# Substitutions in a minibinder against a phage gp6-like head-tail connector protein

The binder covers a largely helical surface of the gp6-like head-tail connector protein from an Enterobacterales phage. This surface combines nonpolar side chains with polar and charged ones, and takes in a few loop residues. The binder, a miniprotein of 81 residues, meets it with two helices. All structures and effects on binding described here are computed, not measured.

Target sequence: MIPSLEELRAQCRIDVDEGADDVLLTIYAEAARDKAEKYLNLPLFDESVPEDADKGMVINASVKLAIMLAVGHWYENREQAREGQLSEIPMGFYSLLDDYRWGPGT

Starting binder sequence: SERERYKKELAEFQALHAKILDEMLQNHISMRKKLGEARAAGSSEAVFAQIKKDYRITMTRLLKENKYAMKHILRLERLLQ

In silico complex, binder last:
């Protein structure tokens, strides 16, 4: 999975071999990918777009950073249990995705 | 040649773009480190607010630089098609 759990741990200042929060990091990364896919109007793939997919893109450095910013933001605020936490989008998330949006006239 | 000039320029903007993305990542890591240290120290809300403000100022600049780099990368990629 891109970003990898190792990269997500580093982003969140978790030791490289500490896995206690891996389930939470995965949940956040999947939520960030879902938000990115909705904004881009494209499915995201780690390595290649499947031949049977109508549309999609491989996660590039900008998309990867956007996901990492969101995971880091949500992880930092994880102990402030608040309704709608995952709806809080960090600064720069959509700006990093904007150039890759798919749609009529792209 | 003109085509070789475009390729060189593209490589320069691609390197700039990669540097900007790394700086955004480091800015975010730095902010989280400072927030963690402030929390451990029992710092005032003004300290937390200042750390977040410094982050936003730097990130705003980097996002503008990112749009500039991407504009030229896309332009040059189209010229080299």
């Amino acid at each position: 999975m891109i970003p990898s759990l190792e990269e997500l741990r580093a982003q969140c200042r978790i030791d490289v071999d500490e896995g206690a929060d891996d389930v939470l990091l995965t949940i956040y990364a999947e939520a960030a990918r879902d938000k990115a896919e909705k904004y881009l109007n494209l499915p995201l793939f780690d390595e290649s777009v499947p031949e049977d997919a109508d549309k999609g893109m491989v996660i590039n450095a900008s998309v990867k950073l956007a996901i990492m910013l969101a995971v880091g933001h949500w992880y930092e605020n994880r102990e402030q249990a608040r309704e709608g936490q995952l709806s809080e989008i960090p600064m720069g998330f959509y700006s990093l995705l904007d150039d890759y949006r798919w749609g009529p006239g792209t | 040649s003109e085509r070789e000039r475009y390729k060189k320029e593209l490589a320069e903007f691609q390197a700039l773009h990669a540097k900007i993305l790394d700086e955004m990542l480091q800015n975010h890591i730095s902010m989280r480190k400072k927030l963690g240290e402030a929390r451990a120290a029992g710092s005032s809300e003004a300290v937390f607010a200042q750390i977040k403000k410094d982050y936003r100022i730097t990130m705003t600049r980097l996002l503008k630089e990112n749009k500039y780099a991407m504009k030229h990368i896309l332009r040059l990629e189209r010229l080299l098609q």

Binder helix 1 runs across target Q11, R13, A61, S62, L65, L69 and E76, and also reaches L96. Helix 2 faces the target's M91–G92 loop and D98, D99 and Y100. Each variant is made from the current lead, initially the starting binder, and compared with it. All substitutions are in the binder.

## T60L+L63G

In helix 2, T60 grazes target M91, while L63 rests against M91 and G92. According to the prediction, T60L+L63G makes the binder much worse at holding the target.

The variant has no reliable modelled position on the target, so its contacts are unknown. Glycine removes a nonpolar side chain and tends to destabilize helices, which may explain the loss, but the two substitutions cannot be judged separately.

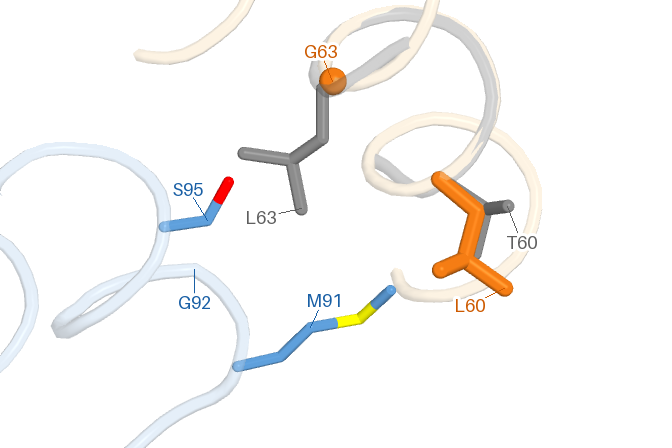
T60L+L63G laid onto the lead's pose near target M91, G92 and S95, with old side chains in gray, new ones in orange and target residues in blue. Throughout, dashed lines are the polar contacts of just the one model drawn; only those that persist from model to model count as bonds in the text.

## L63V

This variant changes only L63, the leucine against target M91 and G92. On this prediction, L63V would make binding much weaker.

No dependable complex emerges. Valine is still nonpolar, but it is shorter and branches next to the backbone, so the loop probably calls for leucine's reach and shape as well as its hydrophobicity.

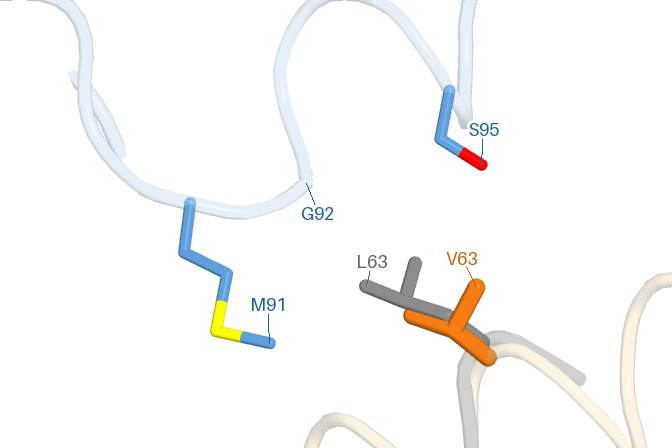
L63V superimposed on the lead's pose, with target M91, G92 and S95.

## M59A

M59 lies one helical turn from L63 and also contacts target M91. For binding to the target, M59A is predicted to be strongly detrimental.

The binder's placement becomes uncertain. Alanine suits a helix well, so the likelier cause is the loss of the long, flexible side chain that fits against M91.

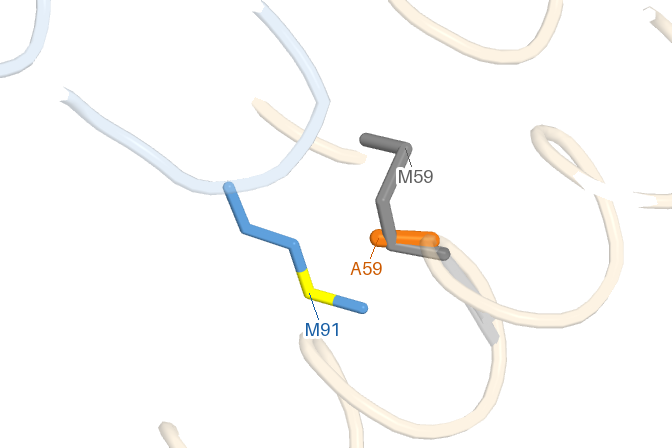
M59A overlaid on the lead's pose beside target M91.

## M70L

Farther along helix 2, M70 lies against target D99 and Y100. The prediction is that M70L leaves the binder worse at holding the target.

The drop is plain, though smaller than the preceding ones, and the modelled arrangement is unreliable. Leucine is similar in size but branched, and may follow the surface of Y100 less well than methionine does.

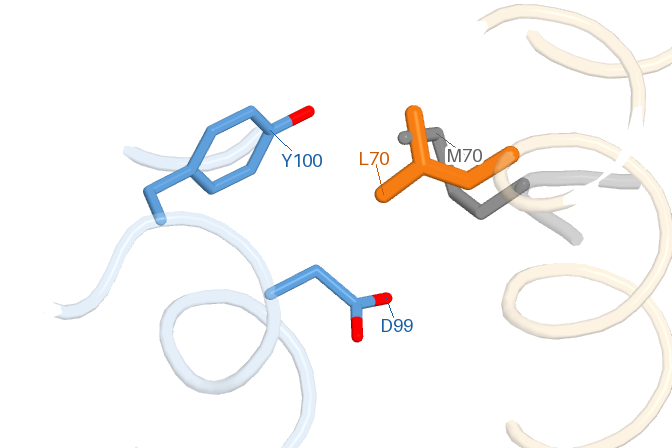
M70L with target D99 and Y100.

## A11K

Binder A11, early in helix 1, makes no consistent contact with the target. A11K would be expected to make binding much weaker.

The variant cannot be placed with confidence, and the contacts offer no explanation.

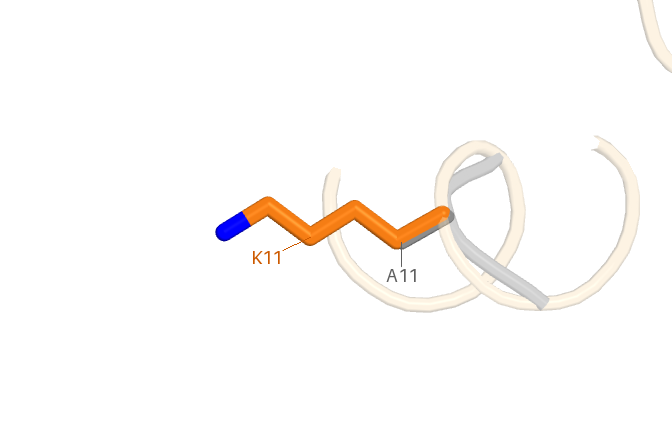
A11K laid onto the lead's pose, with no target residue close enough to be drawn.

## K67R

K67 in helix 2 forms a salt bridge with target D98. For predicted binding, K67R is highly detrimental.

No trustworthy binding geometry results, although the positive charge is retained. Arginine's broad, flat end group may fit this site less well than lysine's compact amine.

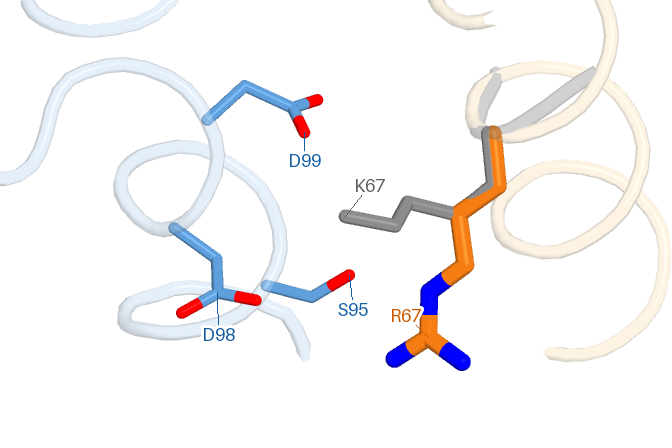
K67R superimposed on the lead's pose, with target S95, D98 and D99.

## M59L

Leucine here replaces the helix 2 methionine that contacts target M91. According to the prediction, M59L makes the binder far worse at holding the target.

The modelled complex is again uncertain. Since neither alanine nor the similarly sized leucine stands in for M59, its unbranched, flexible shape seems to matter.

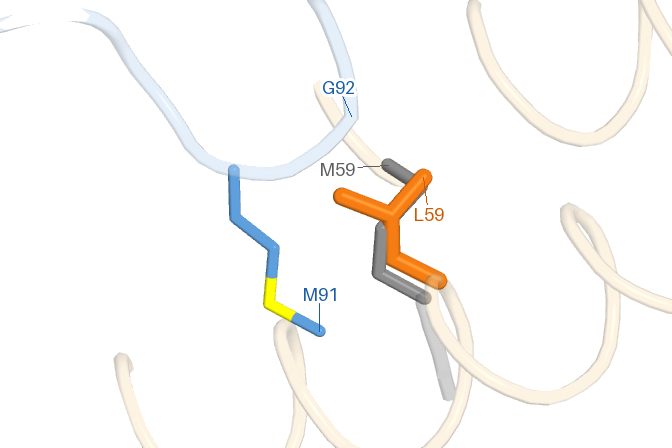
M59L with target M91 and G92.

## L74K

L74, toward the end of helix 2, sits against target D99. On this prediction, L74K would make binding stronger.

K74 forms a salt bridge with D99. Leucine offers nothing to a carboxylate, whereas lysine can pair with the charge and still lay its hydrocarbon stem alongside, which probably accounts for the gain. This variant becomes the current lead.

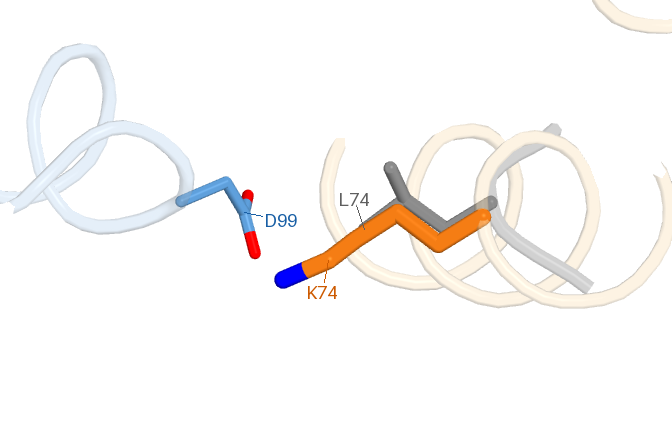
L74K with target D99.

## T60N+L63A

In the lead carrying K74, binder T60 only brushes target M91, and L63 covers M91 and G92. In the model, T60N+L63A is strongly detrimental to binding.

The variant finds no convincing position. Shortening L63 probably leaves the loop uncovered, in keeping with L63V, though asparagine is a poor helix former and may also contribute.

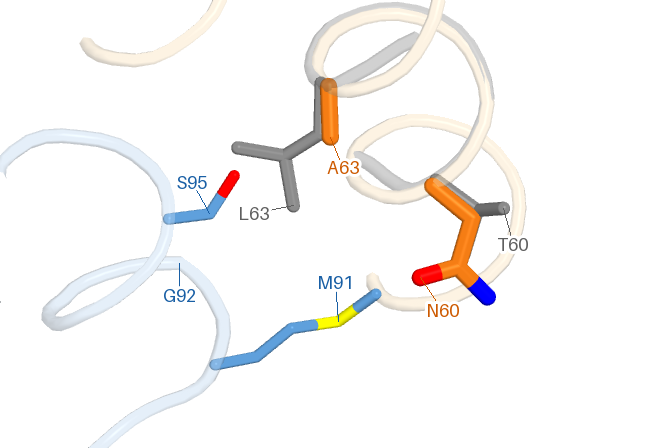
T60N+L63A overlaid on the lead's pose, with target M91, G92 and S95.

## H28L

H28 in helix 1 hydrogen-bonds to target Q11 and lies against Q11, L69 and G72. H28L is predicted to make the binder much worse at holding the target.

Its new contacts cannot be established. Leucine cannot form the hydrogen bond, but that need not be the cause: its branched bulk may fit poorly where the flat histidine ring approaches the target helix.

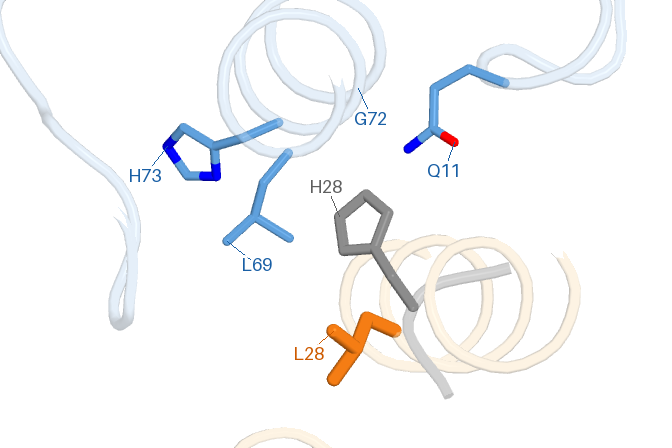
H28L with target Q11, L69, G72 and H73.

## R32Q+L63T

R32 in helix 1 hydrogen-bonds to the backbone of target G72 and forms a salt bridge with E76, while L63 in helix 2 contacts M91 and G92. On this prediction, R32Q+L63T would make binding far weaker.

No reliable arrangement is obtained. Glutamine lacks the charge to pair with E76, and threonine puts a short, polar side chain against the loop. Either or both could be responsible.

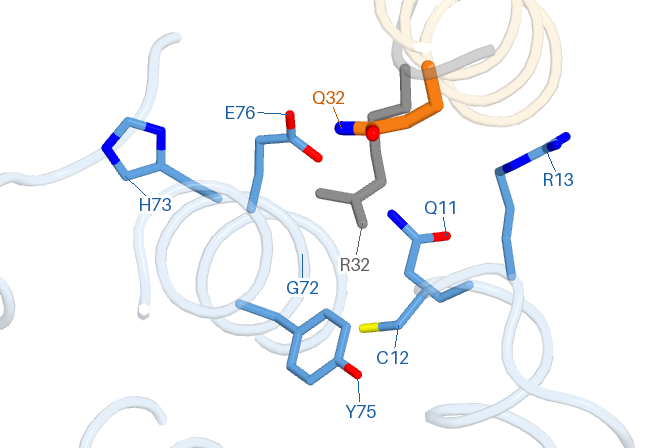
R32Q laid onto the lead's pose, with target residues including R13, G72 and E76.

## M24I

M24 in helix 1 contacts target L65 and L96. For binding to the target, M24I is predicted to be beneficial.

I24 keeps the contact with L65 but not with L96, and binder K67 gains a salt bridge with target D99. The more rigid isoleucine may seat well against L65 and let helix 2 settle differently, though the contacts do not establish this. The variant becomes the current lead, carrying M24I+L74K.

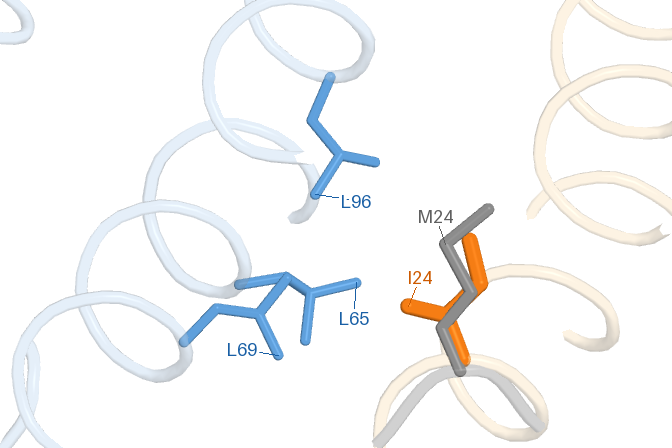
M24I with target L65, L69 and L96.

## L35K

L35 in helix 1 makes only marginal contact with target E76. According to the prediction, L35K makes the binder no better or worse at holding the target.

K35 likewise just skims E76 and forms no salt bridge. A nearby opposite charge apparently adds little unless the side chains actually pair. The lead keeps L35.

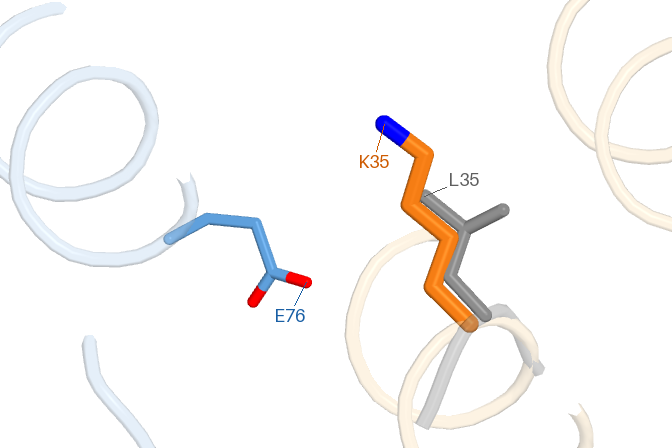
L35K with target E76.

## I24T

In the current lead, binder I24 rests against target L65. I24T would be expected to make binding much weaker.

The variant has no well-defined place on the target. Threonine branches as isoleucine does but is smaller and carries a hydroxyl. Together with methionine and isoleucine, this suggests that the position needs nonpolar bulk against L65.

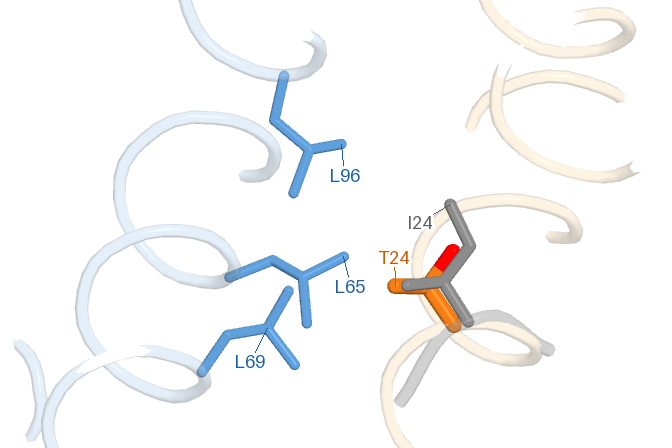
I24T superimposed on the lead's pose, with target L65, L69 and L96.

## L63H

Binder L63 now touches target S95 as well as M91 and G92. In the model, L63H is severely detrimental to binding.

The predicted docking is not dependable. Histidine supplies bulk, but as a flat, polar ring. Since smaller replacements also fare badly, the site appears to want both the size and the nonpolar shape of leucine.

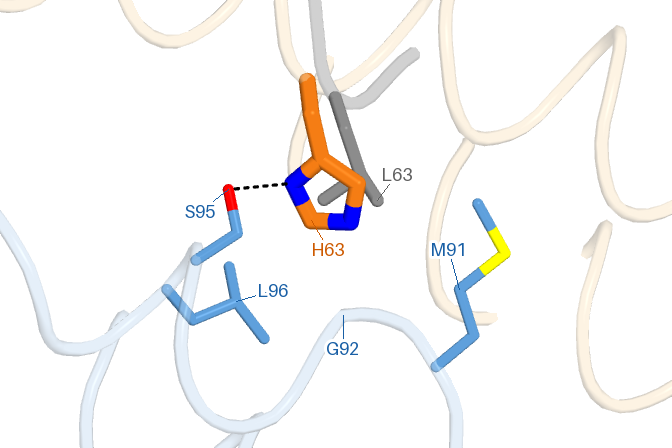
L63H with target M91, G92, S95 and L96.

## H28A+I29L

In the current lead, H28 in helix 1 contacts target L69, and its neighbor I29 has no lasting contact with the target. According to the prediction, H28A+I29L makes the binder much better at holding the target.

A28 only lightly touches target Q11 and L69, while L29 now lies against Q11. Binder L35 also settles against target E76. A small residue at 28 may let helix 1 approach more closely while L29 covers Q11, which would fit the poor result for H28L. Neither substitution is tested alone, so the gain belongs to the pair, and both are carried forward.

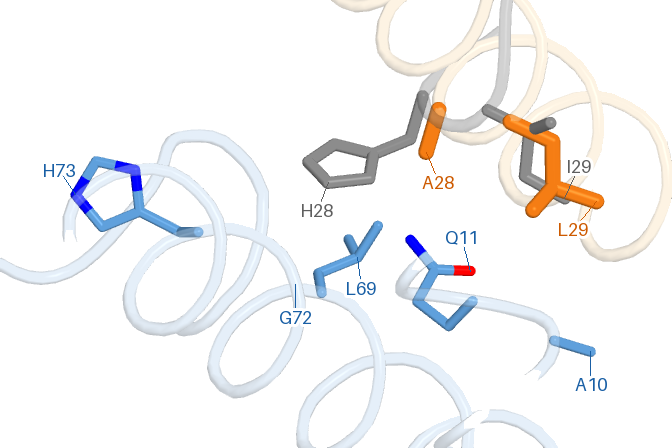
H28A+I29L with target A10, Q11, L69, G72 and H73.

## The final design

The best design carries M24I+H28A+I29L+L74K. It is predicted to bind far better than the starting binder, and its interface is modelled with confidence.

Final binder sequence: SERERYKKELAEFQALHAKILDEILQNALSMRKKLGEARAAGSSEAVFAQIKKDYRITMTRLLKENKYAMKHIKRLERLLQ

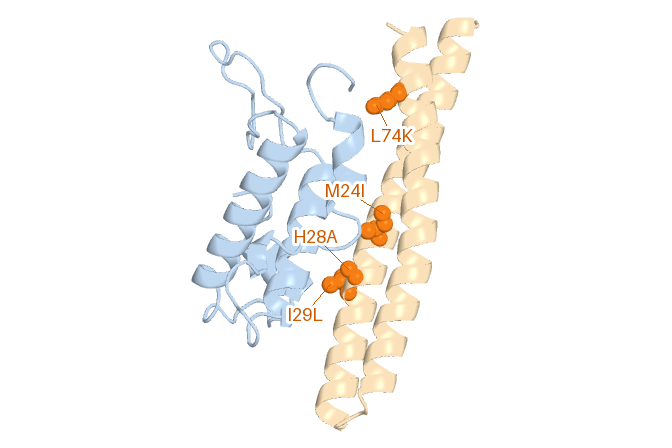
The whole final complex, with the target in pale blue, the binder in pale orange and side chains that differ from the start as orange spheres.

## What this target wants from a binder

On helix 1, the predictions favor nonpolar side chains around target L65, supplied by binder L21, I24 and L25. At position 24, isoleucine does better than methionine, and threonine does poorly. Near target Q11 they favor alanine at 28 together with leucine at 29. Binder H17 hydrogen-bonds to target S62, and R32 and R39 pair with E76, although none of these is tested alone.

On helix 2, they favor M59 and L63 against the target's M91–G92 loop, M70 against D99 and Y100, and lysine at 74 to pair with D99. Lysine is also preferred to arginine at 67.

The predictions argue against shorter or polar residues at 63, alanine at 59, leucine at 59 or 70, leucine alone at 28, and lysine at 11 despite that position's lack of contacts. Overall, they favor closely fitted nonpolar side chains, with positive charges placed where they can actually pair with the target's acidic residues.